The target is UPF0305 protein BZ138_02705 from unclassified Methanosphaera.

Target sequence: MGMVQVSSNIDLNSLKEILKREADNIYLEELHELSILFNEETRYLPENYKKNYVESVLNNIIIRFKALKNDQKRYTGKLSSKDVQNINVLLAEDEDAKRKHLNLLVVYATYFLKEPIHPLETVLPGPLKIEKKGKYYYCPIKKYHITNDNALCKYCIAKTVEE

Starting minibinder: MSERERRVIDSAARELGDILRKDGFDEEFAKTLVLLLLIAQDTGLTLEIIRELLSLVVDDEEADKYIKYLVKYRDEIERLIEKYERLN

Folding the sequences together gives this model.
Amino acid sequence: MGMVQVSSNIDLNSLKEILKREADNIYLEELHELSILFNEETRYLPENYKKNYVESVLNNIIIRFKALKNDQKRYTGKLSSKDVQNINVLLAEDEDAKRKHLNLLVVYATYFLKEPIHPLETVLPGPLKIEKKGKYYYCPIKKYHITNDNALCKYCIAKTVEE
Amino acid sequence: MSERERRVIDSAARELGDILRKDGFDEEFAKTLVLLLLIAQDTGLTLEIIRELLSLVVDDEEADKYIKYLVKYRDEIERLIEKYERLN
């Protein structure tokens, strides 16, 4: 299967239909791979924080997949050339395909829902929380990941927090 | 997923499928139960959340059936996974 690529002038509604089509291909083995991924990401956290975090993230993934599959909304607006570049990077298949469905949700959350990758209800370690102040979202963990090429935070609409 | 882990899953599913054949279920159904138990063990999630994950792949009636049999055969599935982890 070749890479999914979108043109520089793609209509948002056409992009949504591409995302819906790709979302229909999720399989149980891929859900297992996601569980392995999140278990590894949290291996150093105390067990109660690990469980709460993983539960909130997987619940958000479920909600967003169901929202995408049932999305009948018509979208207006245009994507910038940088938006298209980011979308093409996110939708490029890699050999593992481990993150394919996560990347679909990043595109959906960012360009359609206009939400951070971790929504407000995400449980973060300790007292950390995603906050919305006015029209902007603030993520307290983004600053630790901004230079990590494997992290999705560089695609997230949330702003960094000094603290 | 490693080749060893895939072999453990496939072996557990094959033996569980033999056990479940009398109830009318095949090896594919058994493999799904093995995978769901592994997801539950890896994440610590409640069966309620596991059911919602499963609903991304199958309809609600089928999801309920998988959860019912996951509960019924949990100890056997755990035993089979442990068995084949030792053999591989």
């Amino acid at each position: 299967m070749g890479m999914v690529q979108v043109s520089s002038n793609i209509d948002l509604n056409s992009l949504k239909e591409i995302l819906k089509r790709e979302a229909d291909n999720i399989y149980l083995e891929e859900l297992h791979e996601l569980s392995i991924l999140f278990n590894e990401e949290t291996r150093y956290l105390p067990e109660n924080y690990k469980k709460n975090y993983v539960e909130s993230v997987l619940n958000n993934i479920i909600i967003r997949f169901k929202a995408l599959k049932n999305d009948q909304k018509r979208y207006t607006g245009k994507l910038s050339s940088k938006d298209v570049q980011n979308i093409n990077v996110l939708l490029a298949e890699d050999e593992d395909a481990k993150r394919k469905h996560l990347n679909l949700l990043v595109v959906y959350a960012t360009y359609f829902l206009k939400e951070p990758i971790h929504p407000l209800e995400t449980v973060l370690p300790g007292p950390l929380k995603i906050e919305k102040k006015g029209k902007y979202y603030y993520c307290p963990i983004k600053k630790y990941h901004i230079t990590n090429d494997n992290a999705l935070c560089k695609y997230c609409i949330a702003k960094t927090v000094e603290e | 997923m490693s080749e060893r882990e895939r072999r453990v899953i496939d072996s557990a599913a094959r033996e569980l499928g033999d056990i479940l054949r009398k109830d009318g279920f095949d090896e594919e159904f058994a493999k799904t139960l093995v995978l769901l138990l592994l997801i539950a063990q890896d994440t610590g999630l409640t069966l309620e959340i596991i059911r919602e994950l499963l609903s991304l792949v199958v309809d609600d009636e089928e999801a309920d059936k998988y959860i019912k049999y996951l509960v019924k055969y949990r100890d056997e599935i755990e035993r089979l996974i442990e068995k084949y982890e030792r053999l591989n």

All structures and shifts in binding described here are computed, and none has been checked by experiment.

## Step 1: Leu36

Problem: What does p.Leu36Phe do in the binder's helix 2?

Solution: The modelled interaction gets weaker, so the starting design remains the template. Leu36 rests against target Leu28. The phenylalanine variant has no reliable pose, so its contacts cannot explain the loss.

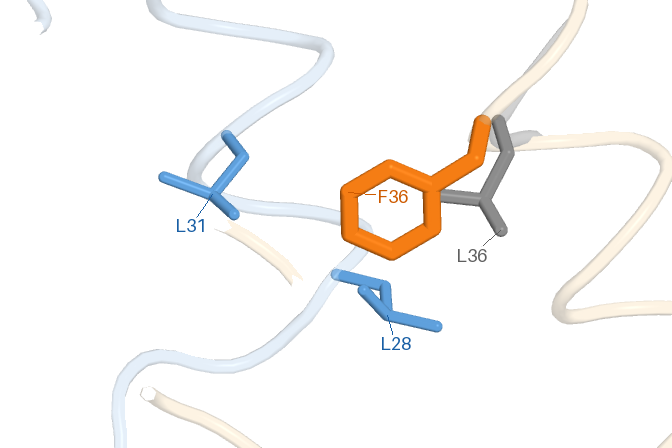
The p.Leu36Phe swap, with the old side chain gray, the new one orange, and target Leu28 and Leu31 blue. These views use one predicted model apiece and draw its polar contacts as dashes; the text counts only contacts that most of the models share.

## Step 2: Thr32

Problem: How does p.Thr32Ala, also in helix 2, fare?

Solution: It is superior by the score and becomes the template. Threonine leans on target Leu28, which alanine only grazes, and binder Val57 gains contact with target Tyr27. A smaller side chain may let neighboring surfaces settle together.

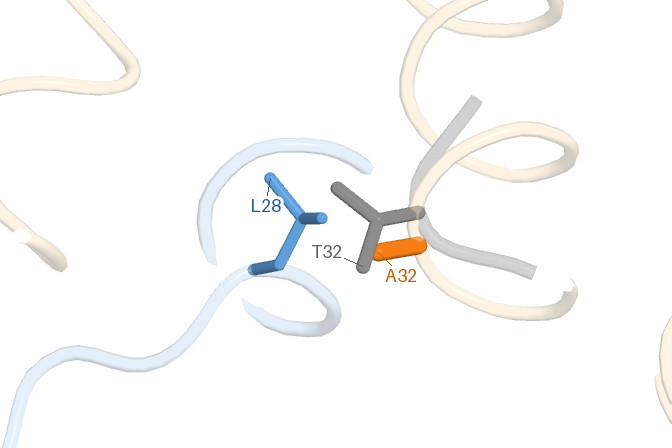
The p.Thr32Ala swap beside target Leu28.

## Step 3: Asp42

Problem: What follows when p.Asp42Asn removes a charge from helix 2?

Solution: The modelled interaction gets stronger, and the swap is kept. Aspartate hydrogen-bonds to target His32 and Ser35. Asparagine retains the Ser35 bond and adds a backbone hydrogen bond to target Lys50, suggesting that a neutral amide fits better. Binder helix 3 also gains backbone bonds to target Asn25 and Ile26, while losing polar links to target Lys66.

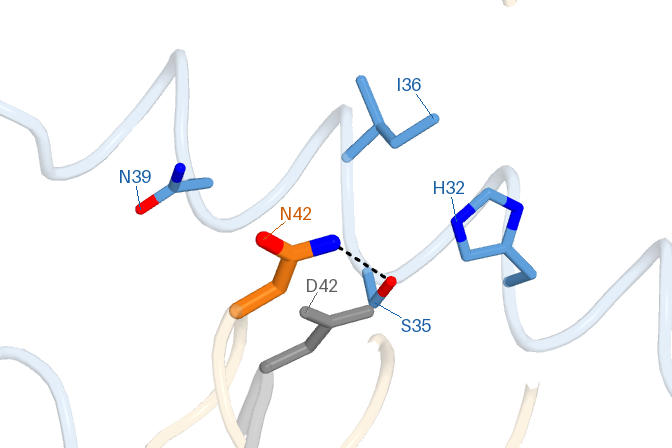
The p.Asp42Asn swap with target His32, Ser35, Ile36 and Asn39.

## Step 4: Ile49

Problem: What does p.Ile49Lys bring to helix 3?

Solution: The score is about level, and the template stands. Isoleucine's contact with target Glu55 gives way to a hydrogen bond with target Asn59. Gains and losses elsewhere may cancel out.

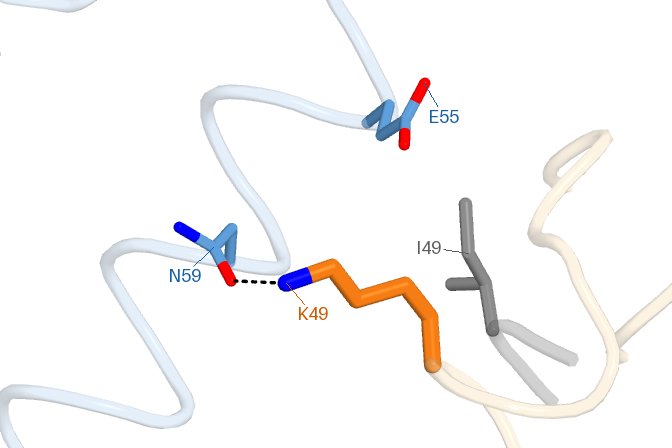
The p.Ile49Lys swap near target Glu55 and Asn59.

## Step 5: Val57

Problem: How does helix 3 take the longer side chain of p.Val57Met?

Solution: The variant is inferior by the score and is dropped. Methionine reaches target Tyr27, Leu28 and Leu31, but valine's backbone bond to target Asn25 disappears, and binder Leu56 lets go of target Ile26. The added nonpolar contact apparently fails to repay these losses.

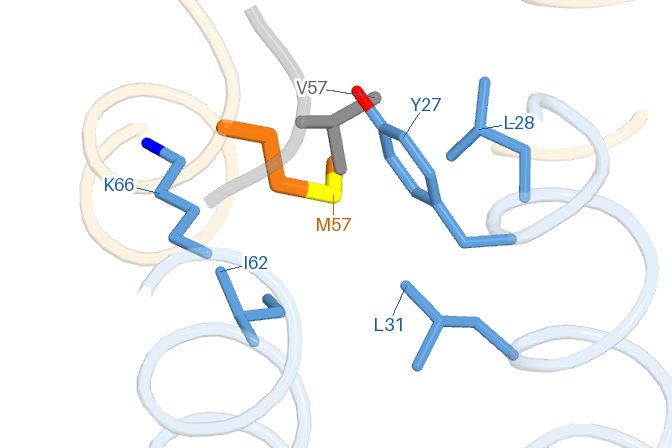
The p.Val57Met swap near target Tyr27, Leu28 and Leu31, with the old binder overlaid on the new pose.

## Step 6: Lys31

Problem: What happens when p.Lys31Asp reverses a charge in helix 2?

Solution: The modelled interaction gets far weaker, so lysine stays. It only brushes target Glu29, and aspartate has no stable partner. Charges act at a distance, so repulsion from Glu29 could explain a loss that direct contacts do not.

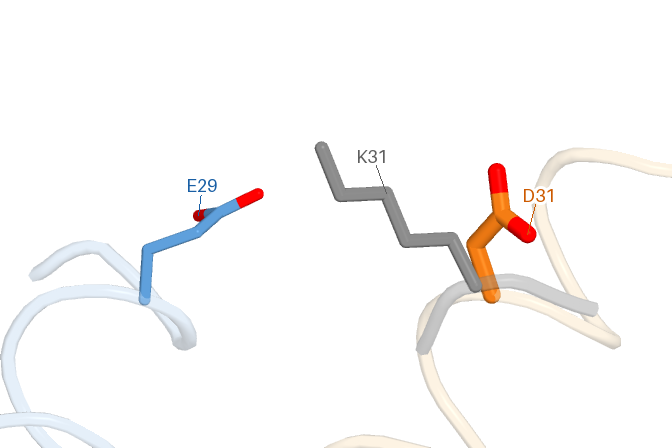
The p.Lys31Asp swap with target Glu29.

## Step 7: Thr43

Problem: What comes of p.Thr43Asp at the end of helix 2?

Solution: By the score it is far inferior, and threonine is retained. Threonine sits against target Ser35 and Val54. Aspartate hydrogen-bonds to target Ser35 and Asn39, but binder Asn42 loses its hold on Ser35. That disruption, plus a charge beside nonpolar Val54, probably outweighs the new bonds.

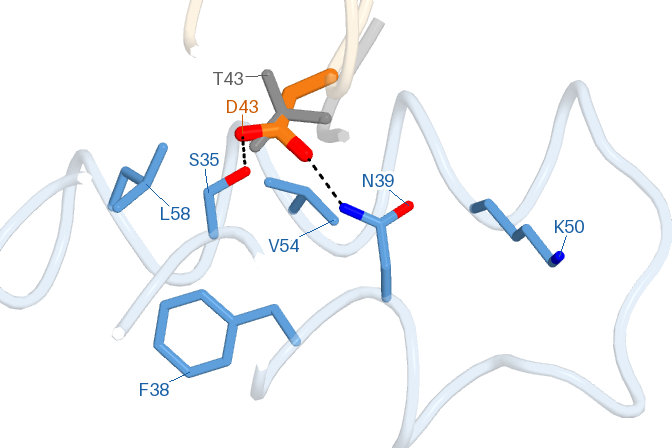
The p.Thr43Asp swap among target Ser35, Asn39, Lys50 and Val54.

## Step 8: Ile39

Problem: How does an aromatic ring in helix 2, from p.Ile39Tyr, compare?

Solution: The modelled interaction becomes much weaker, leaving the template unchanged. Isoleucine nestles against target Leu31, His32 and Ser35, whereas tyrosine loses His32. The rigid ring may be a poor match for this space.

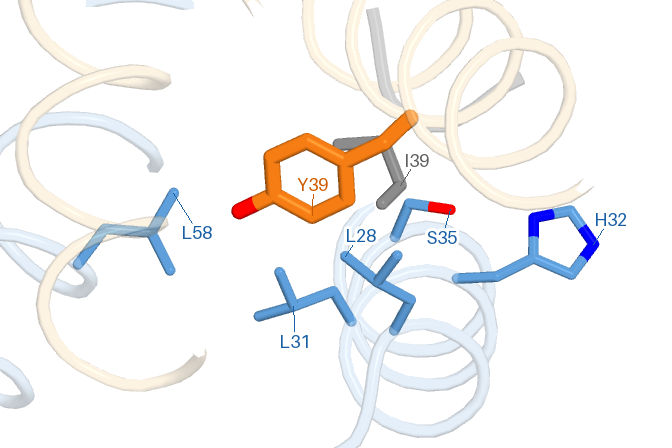
The p.Ile39Tyr swap facing target Leu31, His32 and Ser35.

## Step 9: Ile39 again

Problem: What about a smaller, polar residue there, with p.Ile39Thr?

Solution: This is inferior by the score, so isoleucine stays. Of its target partners, threonine keeps Ser35 but loses Leu31 and His32. Together, the two swaps suggest that the site needs both isoleucine's shape and its nonpolar surface.

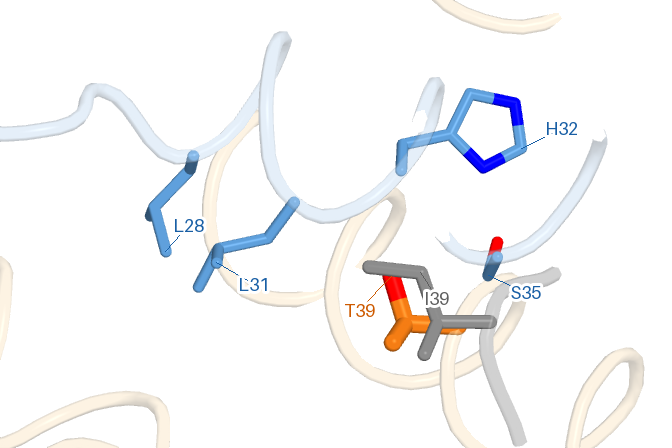
The p.Ile39Thr swap with target Leu28, Leu31, His32 and Ser35.

## Step 10: Leu36 again

Problem: How does p.Leu36Phe behave on a template carrying Ala32 and Asn42?

Solution: Again the modelled interaction gets weaker, and leucine remains. Phenylalanine keeps leucine's contact with target Leu28 and adds target Leu31, so the contacts alone do not explain the decline.

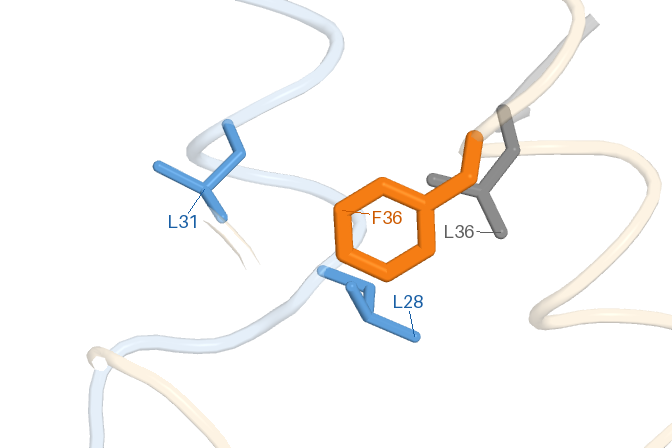
The p.Leu36Phe swap beside target Leu28 and Leu31.

## Step 11: Leu45

Problem: What does p.Leu45Ala do in the loop between helices 2 and 3?

Solution: The modelled interaction gets stronger, making this the template. Leucine lies against target Val54, Glu55 and Leu58, while alanine only skims the surface. However, binder Gly44 and Thr46 gain backbone hydrogen bonds to target Lys51 and Glu55, respectively. Less bulk seems to let the loop's backbone approach.

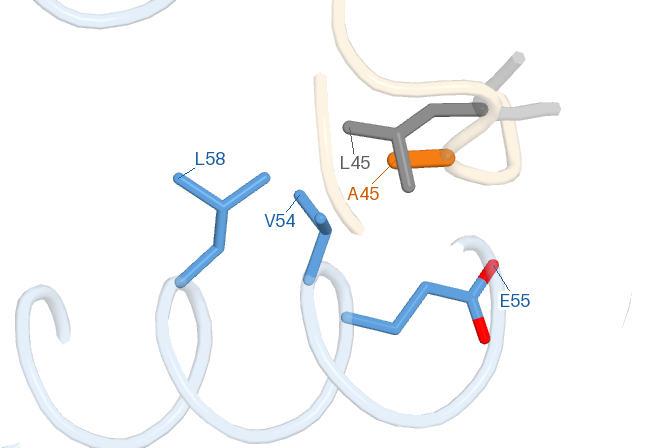
The p.Leu45Ala swap near target Val54, Glu55 and Leu58.

## Step 12: Leu35

Problem: What is the effect of p.Leu35His in helix 2?

Solution: The score hardly moves, and the swap is not kept. Both side chains touch target Leu28, Glu29 and His32. Histidine adds a hydrogen bond to His32, perhaps offset by the cost of drawing a polar ring out of water.

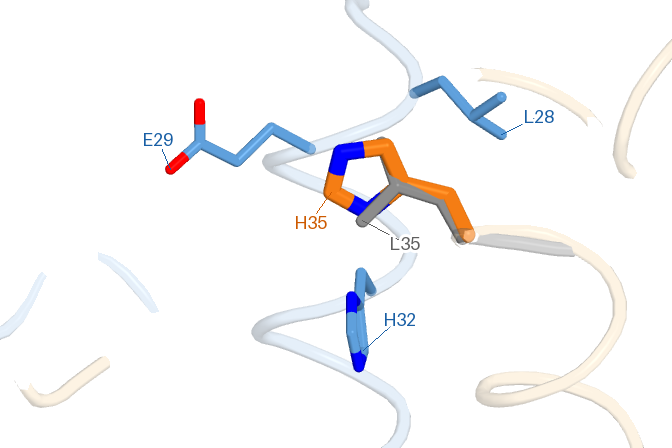
The p.Leu35His swap with target Leu28, Glu29 and His32.

## Step 13: Ser11

Problem: How does p.Ser11Glu in helix 1 fare?

Solution: The modelled interaction is essentially unchanged, and serine stays. Neither residue makes lasting contact with the target, which probably explains the indifference.

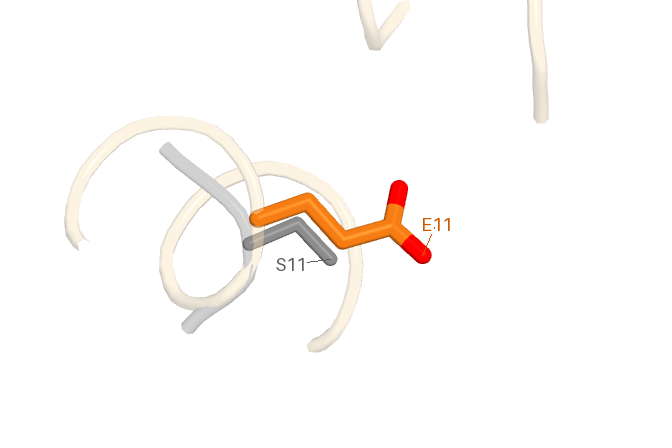
The p.Ser11Glu swap, with no target residue close enough to draw.

## Step 14: Thr46

Problem: What follows when p.Thr46Asp puts a charge in the loop?

Solution: It roughly ties by the score, so the template holds. The backbone bond to target Glu55 survives, and aspartate forms a salt bridge with target Lys51. Repulsion from Glu55 and the loss of binder Gly44's bond to Lys51 may cancel that gain.

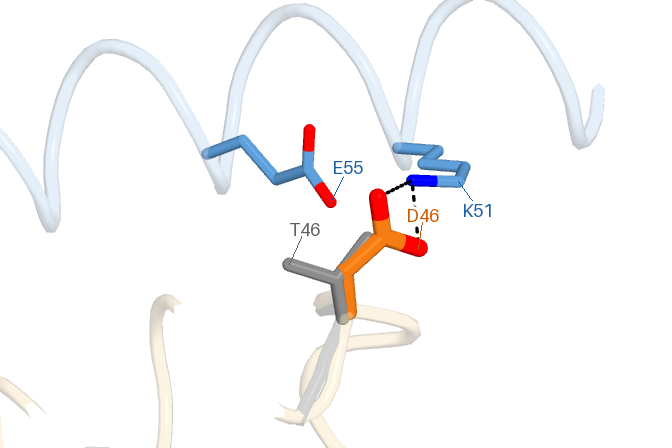
The p.Thr46Asp swap near target Lys51 and Glu55.

## Step 15: Leu35 again

Problem: How does helix 2 respond to p.Leu35Tyr?

Solution: The variant is comparable by the score, and leucine is retained. Tyrosine covers the same target residues, Leu28, Glu29 and His32. This position appears to accept rings without profiting from them.

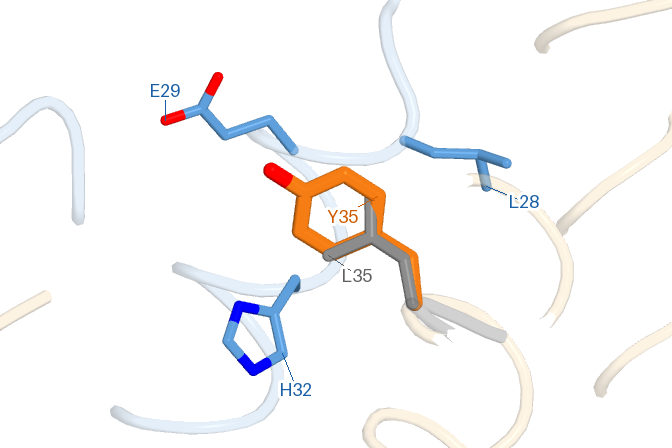
The p.Leu35Tyr swap facing target Leu28, Glu29 and His32.

## Step 16: Ala45

Problem: What does p.Ala45His do to the loop?

Solution: The modelled interaction gets weaker, so alanine stays. Its light touches on target Lys51, Glu55 and Leu58 vanish, as do the backbone bonds from binder Gly44 and Thr46. Like leucine, histidine may be too bulky to let the loop settle.

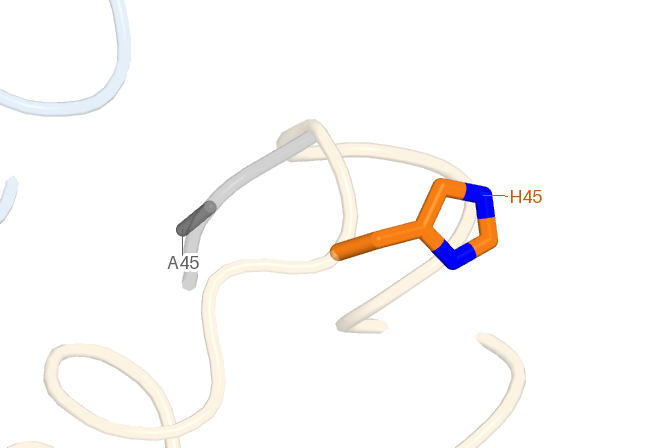
The p.Ala45His swap, with the old binder overlaid on the new pose and no target residue near enough to draw.

## Step 17: Gly44

Problem: What comes of adding a side chain to the loop with p.Gly44Asp?

Solution: The score is much the same, and glycine remains. The backbone bond to target Lys51 persists. Aspartate lies near the like-charged target Glu47, apparently at little net cost.

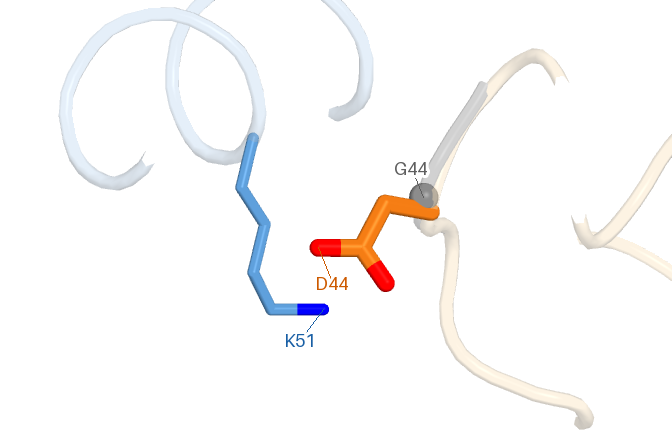
The p.Gly44Asp swap beside target Lys51.

## What the target wants

The best design carries p.Thr32Ala, p.Asp42Asn and p.Leu45Ala, and is far superior to the start by the score.

Final sequence: MSERERRVIDSAARELGDILRKDGFDEEFAKALVLLLLIAQNTGATLEIIRELLSLVVDDEEADKYIKYLVKYRDEIERLIEKYERLN

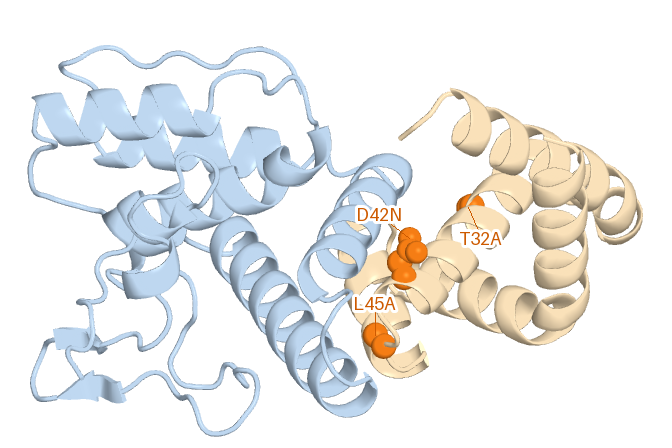
The final complex, with the target pale blue, the binder pale orange, and side chains that differ from the start as orange spheres.

The predictions favor a largely aliphatic face on two binder helices. In helix 2, Leu35, Leu36, Leu38 and Ile39 cover the target from Leu28 to Ser35. In helix 3, Ile49, Leu53, Leu56 and Val57 meet a target surface that includes Tyr27, Leu58, Ile62 and Phe65, while binder Glu52 pairs with target Lys66.

On the binder, they also favor small residues at 32 and 45, neutral polar ones at 42 and 43, and lysine over aspartate at 31. Positions 11, 35, 44, 46 and 49 tolerate the swaps tried. The choices to avoid are aspartate at 31, 42 or 43, phenylalanine at 36, tyrosine or threonine at 39, methionine at 57, and bulk at 45, where the loop seems to do best bonding through its backbone.